# Mutating a minibinder against a Lentzea ECF sigma factor

A binder at this site had to cover a helical surface of leucines, alanines and aromatic rings while accommodating the aspartates and arginines around it. The target was an ECF-subfamily RNA polymerase sigma-70 factor from Lentzea, possibly a single domain of it, and the binder was a 92-residue miniprotein.

Target sequence: MEEFSVVYRECYPRVLAYAASHAGSRLAEDITSETFTIAWRKSGQMPSNALPWLLGIARNLVRAAHRQTTTYELTDFPADDDFAVIELRAALSSLSEADQEVLTLIAWHGLAAAEAAQVLGCTTATFFVRLHRARRRLQAALWTPKFDSARESWKTS

Starting binder: MRRKRPMTEEEREYFERLFERMEKVLKRAAREYKEGKLSERVREQLQLFHLFLDFLVDDFSDSDGEDEEDPLYRRMKKLRDRFWRLLERMRR

Modelled complex:
Amino acid sequence: MEEFSVVYRECYPRVLAYAASHAGSRLAEDITSETFTIAWRKSGQMPSNALPWLLGIARNLVRAAHRQTTTYELTDFPADDDFAVIELRAALSSLSEADQEVLTLIAWHGLAAAEAAQVLGCTTATFFVRLHRARRRLQAALWTPKFDSARESWKTS
Amino acid sequence: MRRKRPMTEEEREYFERLFERMEKVLKRAAREYKEGKLSERVREQLQLFHLFLDFLVDDFSDSDGEDEEDPLYRRMKKLRDRFWRLLERMRR
């Protein structure tokens, strides 16, 4: 009981940030609330490092929310965005959801590789293989069209 | 990717201009965060640019040779670390 209250207070901002990043601000508090409701019901299974376990629960809720309404605003580009932001968003969005997830768990959420592996339900070694492959696919999405003709591209920008 | 050749002057100029733009976004994001006014748009830009910097640092590390002494690479790493520190503060 005391242990759960400490985990709740310390992990709440981390779960909220995860939910906001992956399901948007509108759903973030609802997903976070439900994450901790589920965690409370399963508190006998809570590991000593609760954060990746909590993010695993939140991940399932985000995925369920996406199945209902994954749609409208994924490709919108505000008119005044930097072209580099536009291209990065497009390249990241062109990758599979699994590849996007591996990259963002590391880059956005401050997880060690072992923690990210736990969120995804794989071994740390498997996570590193997936991370390496995701980075190569991002590289191909960003670099191959540009740097195969880099001089020509650079002159026009 | 073929990162085994030296970077051209045009490529170096591209990254220098990009890093200058990223620094402007970072400074704006830090100001807005401190004032409690960080927009979703600026937060997304911060996250995307940090992911890109993290990718670039990894990509340059796979290249042989002179990356540790290259001023552009050192700037890239410092900039990634600055983005990371702001994101860490935002997670609290």

All structures and binding outcomes here were computed, not measured. A script chose the mutations, all in the binder, and each design was compared with its parent, the best design up to that point.

## Tyr14Met/Phe52Met

According to the prediction, Tyr14Met/Phe52Met made the binder far worse at holding the target. In helix 1, Tyr14 had grazed target Lys146, whereas methionine lay against Trp143. In helix 2, Met52 kept the phenylalanine's contacts with target Leu88 and Leu142 and also reached Trp143. The binder shifted, and its Leu51 left target Trp108. Trading rigid rings for flexible chains may have unsettled the fit, but neither mutation could be blamed individually. The parent was kept.

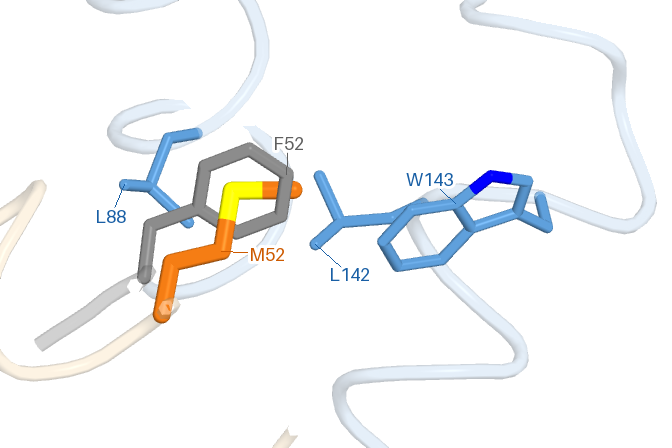
Phe52Met near target Leu88, Leu142 and Trp143, with the old side chain gray, the new one orange and target residues blue. These views use one predicted model apiece and draw its polar contacts as dashes; the discussion ignores those that don't recur across predictions.

## Leu18Ile/Phe49Tyr/Leu51Met

Engineered into the parent, Leu18Ile/Phe49Tyr/Leu51Met greatly loosened predicted binding and was discarded. Position 18 in helix 1 lost a faint contact with target Ala84. In helix 2, Tyr49 gained a hydrogen bond to target Asp82 but left Leu88. Met51 occupied the leucine's pocket of target Leu92, Leu103, Ala107 and Trp108, extending to Thr104. That pocket may prefer leucine's branched shape, although the contacts hardly explained so large a loss.

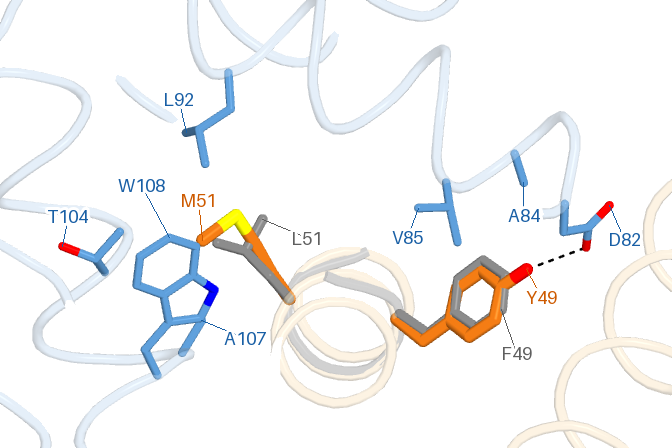
Leu51Met and Phe49Tyr with target Asp82, Val85, Leu92, Ala107 and Trp108.

## Glu10Lys/Glu40Asp/Arg43Lys/Leu51His

In the Glu10Lys/Glu40Asp/Arg43Lys/Leu51His variant, modelled recognition of the target was far poorer. The binder sat differently, with His51 touching only target Ile106 and Ala107. A polar ring probably suited the leucine's greasy pocket badly. Lys43 also lost arginine's hydrogen bond to target Ser21, Asp40 lost a glancing contact with Ser25, and position 10 stayed clear of the target. The parent remained.

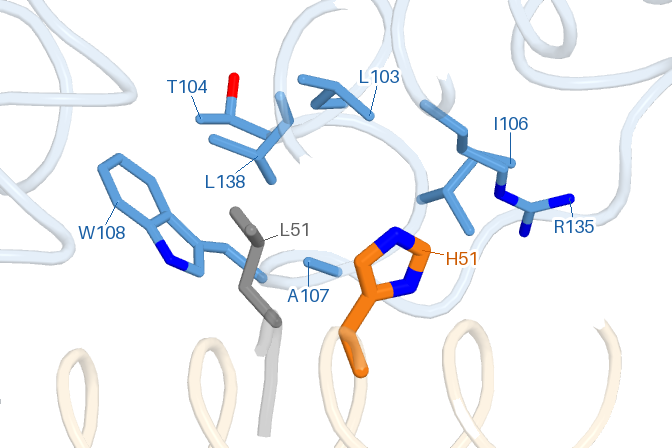
Leu51His with target Leu103, Ile106, Ala107 and Trp108.

## Met1Gly/Arg41Lys/Trp84Gln/Arg91Leu

In the Met1Gly/Arg41Lys/Trp84Gln/Arg91Leu variant, the predicted bond with the target was about as strong as in the parent, which was retained. Lys41 preserved the salt bridges to target Asp80 and Asp81, and Gly1 just brushed Ser157. In helix 3, Leu91 still met target Arg14 and His109 without placing a positive charge beside Arg14, while Gln84 lost tryptophan's contact with Gly110. A gain and a loss may have cancelled.

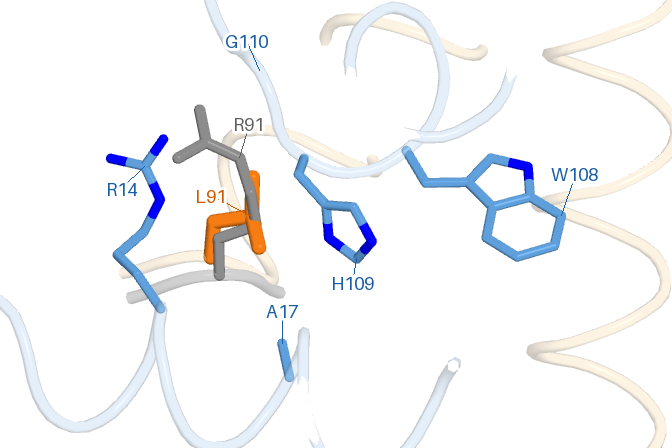
Arg91Leu near target Arg14 and His109.

## Glu10Leu/Gln47Tyr/Asp54Gln

With Glu10Leu/Gln47Tyr/Asp54Gln in place, the target was predicted to be engaged worse than by the parent, so the mutations were dropped. In helix 2, Tyr47 kept the contact and backbone hydrogen bond with target Trp108 but lost glutamine's hydrogen bond to Ser21. Neutral Gln54 gave up the salt bridge to target Arg135 and rested on Ala107. Leu10 only skimmed target Ala150, probably too little to offset the lost polar pairings.

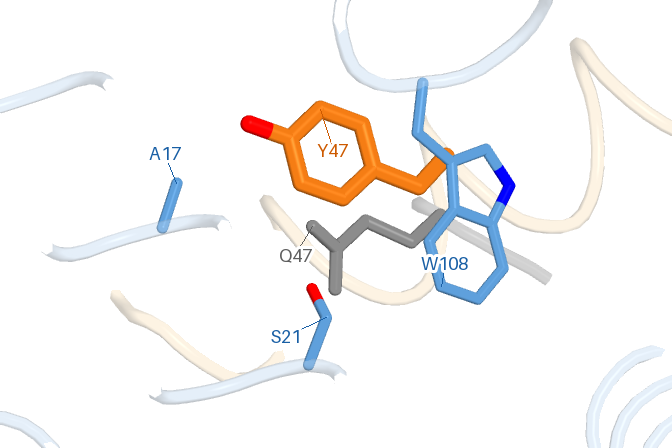
Gln47Tyr with target Ala17, Ser21 and Trp108.

## Phe55Val/Leu56Ala/Asp59Tyr

With Phe55Val/Leu56Ala/Asp59Tyr, predicted binding went up, and this design became the parent. Phe55 had spanned target Arg135, Leu138, Gln139 and Leu142. Valine kept Leu138 and Gln139, added Trp143 and made a backbone hydrogen bond with Gln139. Ala56 settled against target Trp143, which leucine had only grazed, and Tyr59 traded aspartate's hydrogen bond to Gln139 for packing against Gln139 and Trp143. The smaller side chains plausibly let this end of helix 2 sit closer.

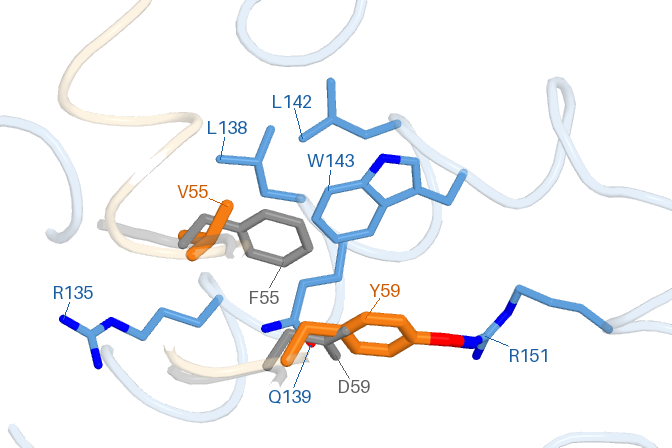
Phe55Val and Asp59Tyr with target Leu138, Gln139, Leu142 and Trp143.

## Glu40Ser/Ala56Ser

The prediction was that Glu40Ser/Ala56Ser left the binder no better or worse at holding the target. Ser40 lost glutamate's contact with target Gly24 and hydrogen bond to Ser25, and Ser56 scarcely met Trp143. Binder Gln47 and His50 lost hydrogen bonds too, but Tyr14 and Phe60 moved against target Trp143, perhaps compensating. The parent stayed.

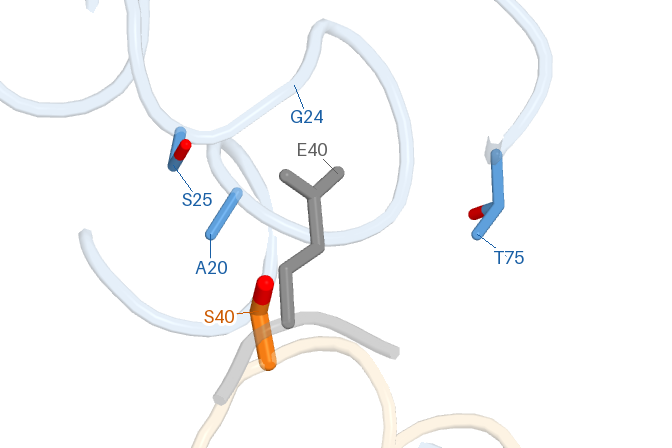
Glu40Ser near target Gly24 and Ser25.

## Leu48Val/Asp54Glu/Arg92Gly

Introduced into the parent, Leu48Val/Asp54Glu/Arg92Gly preserved modelled binding and was not carried forward. In helix 2, Val48 kept target Leu88 and exchanged Arg89 for Val85, so the contact remained nonpolar. Glu54 lost the salt bridge to target Arg135 despite keeping its charge, suggesting that this pairing was dispensable. Terminal Gly92 shed only a slight contact with target Pro13.

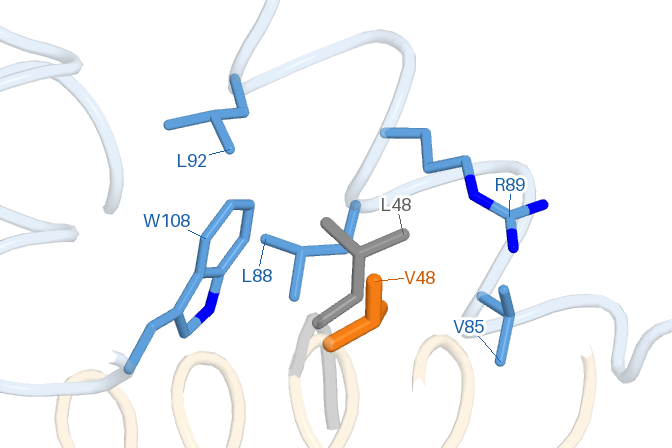
Leu48Val with target Val85, Leu88 and Arg89.

## Arg21His/Val55Thr

In the Arg21His/Val55Thr variant, predicted recognition was intact, and the parent was unchanged. Threonine, shaped much like valine, reproduced its contacts with target Leu138, Gln139 and Trp143, including the backbone hydrogen bond. In helix 1, His21 hydrogen-bonded to target Asp82, which arginine had only approached, without evident benefit.

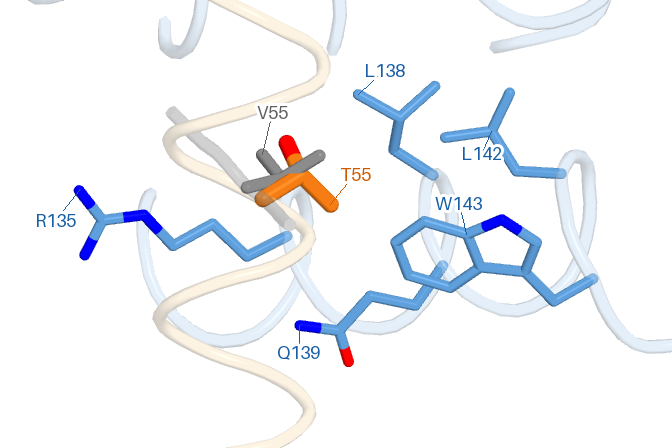
Val55Thr with target Leu138, Gln139 and Trp143.

## Tyr14Phe/Glu40Asp/Gln45Asn/Ala56Leu

In the Tyr14Phe/Glu40Asp/Gln45Asn/Ala56Leu variant, the computed bond with the target was weaker than in the parent, which was kept. Phe14 stayed on target Phe147 but moved from Lys146 toward Arg151 and Trp154. Leu56 lost alanine's contact with target Trp143, the binder shifted, and Val55 lost its backbone hydrogen bond. Restored bulk at 56 or the missing hydroxyl at 14 could have contributed. Asp40 still hydrogen-bonded to target Ser25, and Asn45 stayed on Val85 while adding a hydrogen bond to Arg89.

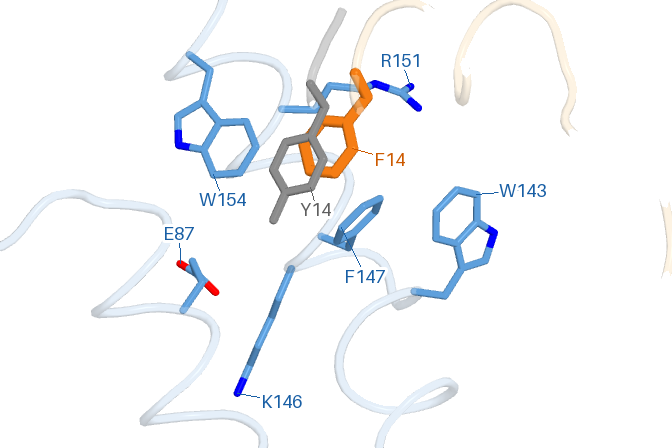
Tyr14Phe with target Lys146, Phe147, Arg151 and Trp154.

## Leu18Tyr/Leu48Tyr

With Leu18Tyr/Leu48Tyr in place, the modelled binder engaged the target better than the parent and replaced it. Leu48 had touched target Leu88 and Arg89; the larger ring also reached Val85, Leu92 and Trp108, apparently filling spare room. Tyr18 turned a faint contact with target Ala84 into firm packing and hydrogen-bonded to Glu87. Binder Tyr14 also gained a hydrogen bond to target Trp143.

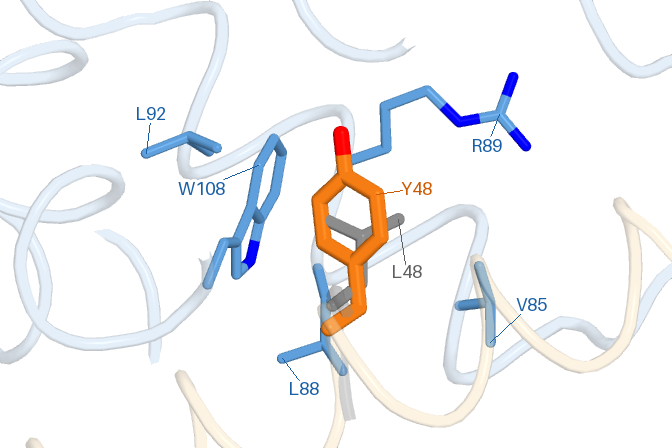
Leu48Tyr with target Val85, Leu88, Arg89, Leu92 and Trp108.

## Met7Ile/Leu26Ala/Ser63Asn/Arg91Leu

Predicted binding went up with Met7Ile/Leu26Ala/Ser63Asn/Arg91Leu, making it the new parent. Positions 7, 26 and 63 had no lasting target contact before or after. Leu91 stayed against target Arg14 and removed the like-charge pairing, but gave up His109 and a hydrogen bond to the Trp108 backbone. Binder Arg17 gained target Phe83 and a salt bridge to Glu87, and Pro6 met Trp154. Charge relief may have helped, but Arg91Leu had earlier appeared in a neutral design, so the cause remained uncertain.

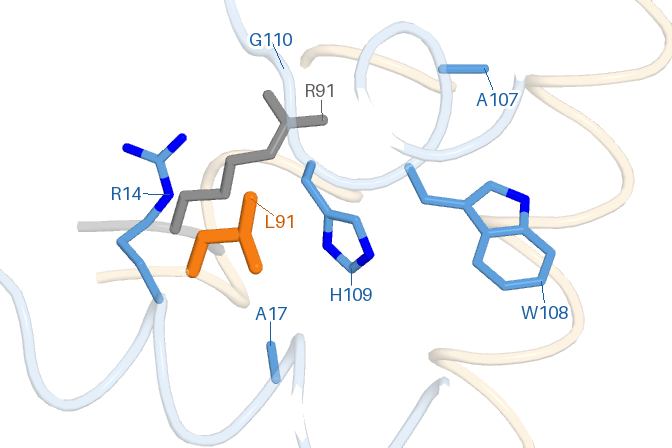
Arg91Leu with target Arg14, Trp108 and His109.

## Gln45Tyr/Phe52Met

According to the prediction, Gln45Tyr/Phe52Met made the binder neither better nor worse, and the parent stood. Tyr45 remained on target Val85 and switched its hydrogen bond from Asp82 to Asp81. Met52 kept target Leu88 and Trp143 but lost Leu142. Its acceptance here hinted that the loss with Tyr14Met/Phe52Met owed more to position 14, although the parents differed.

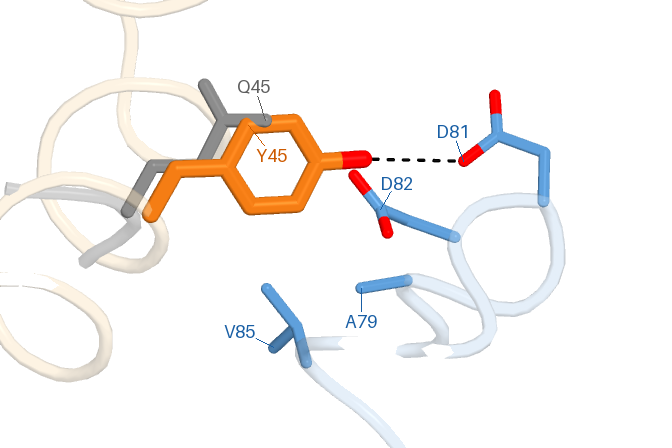
Gln45Tyr near target Asp81, Asp82 and Val85.

## Arg21Tyr/Glu40Ile/Tyr48Phe/Arg92His

Built into the parent, Arg21Tyr/Glu40Ile/Tyr48Phe/Arg92His preserved predicted binding and was set aside. Phe48 kept all the tyrosine's contacts, including target Leu92 and Trp108, suggesting that the ring mattered more than the hydroxyl. Tyr21 replaced a salt bridge to target Asp82 with a hydrogen bond. Ile40 kept target Phe77 but left Ser25, and position 92 still only brushed Pro13.

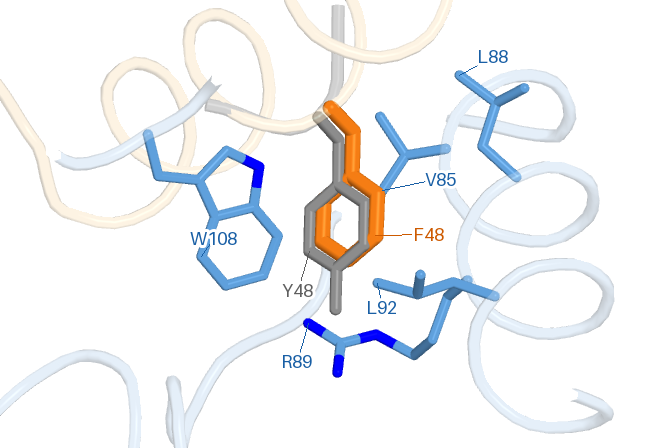
Tyr48Phe with target Leu88, Arg89, Leu92 and Trp108.

## Tyr18Phe/Arg41Lys/Arg43Gln/Phe49Tyr

In the Tyr18Phe/Arg41Lys/Arg43Gln/Phe49Tyr variant, modelled recognition was intact, and the parent was retained. Phe18 and Gln43 lost hydrogen bonds to target Glu87 and Ser21, respectively, while Lys41 paired with Asp81 instead of Asp80. Tyr49 hydrogen-bonded to target Asp82 and this time kept Leu88 alongside Ala84 and Val85. Its tolerance here cast more suspicion on the other mutations in Leu18Ile/Phe49Tyr/Leu51Met.

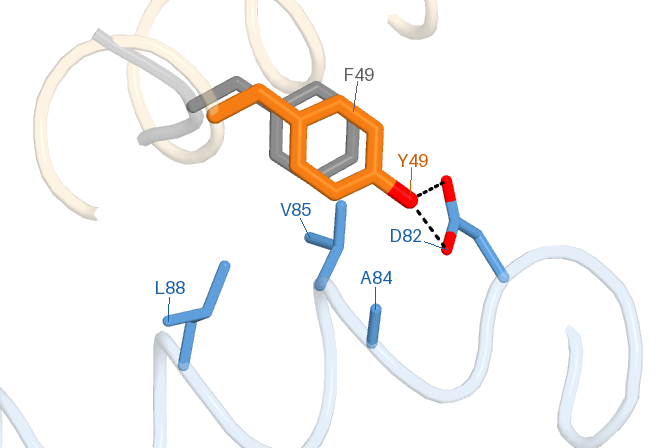
Phe49Tyr with target Asp82, Ala84, Val85 and Leu88.

## Tyr18Ser/Glu44Trp/Tyr59Ser

In the Tyr18Ser/Glu44Trp/Tyr59Ser variant, the predicted bond was about as strong as in the parent, which stayed. Ser18 lost target Ala84 and Glu87. Ser59 kept target Gln139 and met Trp154 but lost Trp143 and Arg151. In helix 2, Trp44 traded a salt bridge to target Arg89 for contacts with Ser21, Phe77 and Trp108. This new aromatic surface may have offset the removal of the tyrosines.

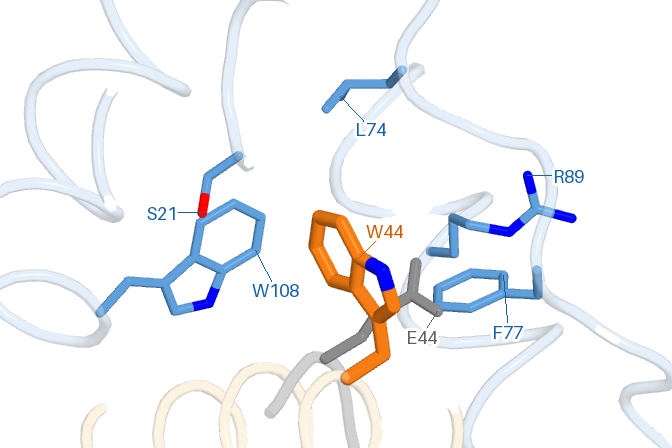
Glu44Trp with target Ser21, Phe77, Arg89 and Trp108.

## Arg5Met/Gln45Arg

With Arg5Met/Gln45Arg in place, the target was predicted to be engaged as well as by the parent, which was kept. In the N-terminal loop, Met5 removed a positive charge near target Arg151 and lay against Ala150, Arg151 and Trp154. Arg45 kept target Val85 but lost the hydrogen bond to Asp82. Binder Arg17 and Tyr59 also lost polar contacts, possibly cancelling any benefit.

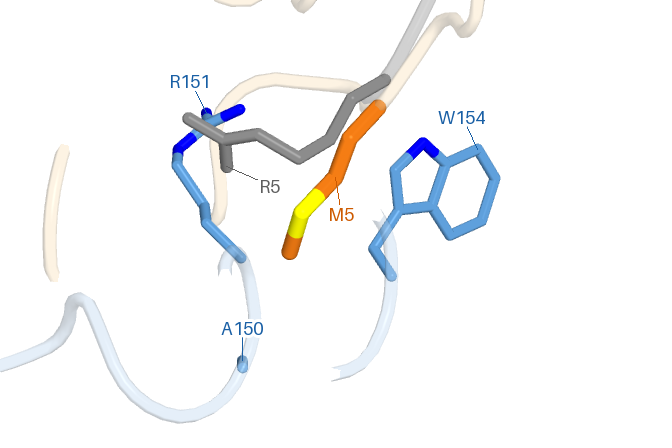
Arg5Met with target Ala150, Arg151 and Trp154.

## Glu10Gln/Arg17Phe/Val55Ile

With Glu10Gln/Arg17Phe/Val55Ile, computed binding stayed put, as did the parent. Ile55 matched valine's contacts with target Arg135, Leu138, Gln139 and Trp143, so an extra carbon apparently fitted. Gln10 stayed on target Phe147 and added a hydrogen bond to the Lys146 backbone. Phe17 lost the salt bridge to target Glu87 and only skimmed Phe83.

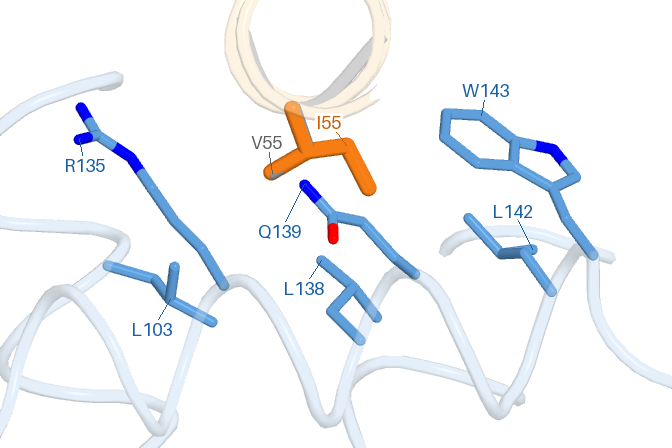
Val55Ile with target Arg135, Leu138, Gln139 and Trp143.

## Final design

The best design combined Phe55Val/Leu56Ala/Asp59Tyr, Leu18Tyr/Leu48Tyr and Met7Ile/Leu26Ala/Ser63Asn/Arg91Leu. It was predicted to bind far better than the starting binder, with a confidently modelled interface.

Final sequence: MRRKRPITEEEREYFERYFERMEKVAKRAAREYKEGKLSERVREQLQYFHLFLDVAVDYFSDNDGEDEEDPLYRRMKKLRDRFWRLLERMLR

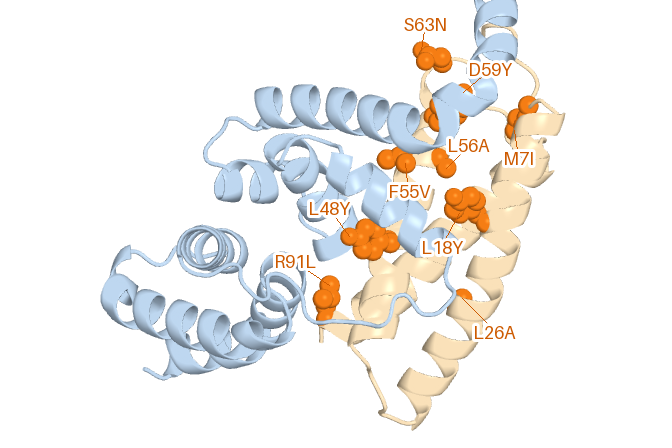
The whole final complex, with the target pale blue, the binder pale orange and side chains that differ from the start as orange spheres.

## What the predictions favored

Binder helix 2 carried the core of the interface. The predictions favored an aromatic ring at 48, reaching from target Leu88 to Trp108, an aromatic at 49 and a large nonpolar residue at 52. Leucine was preferred at 51, against target Leu92, Leu103 and Ala107. Near target Gln139 and Trp143, they favored a β-branched residue at 55 (valine, threonine or isoleucine) and a small one at 56. In helix 1, they favored keeping Tyr14 against target Trp143 and Phe147.

The rim was more forgiving. Tyrosines at 18 and 59 and Leu91 beside target Arg14 arrived in improved designs, but none was shown to be essential, and individual salt bridges could be lost with little predicted cost. The mutations to avoid were those replacing Leu51 or Tyr14 and, more tentatively, Gln47Tyr and leucine at 56. Because every design changed several residues, these preferences remained inferences from combinations.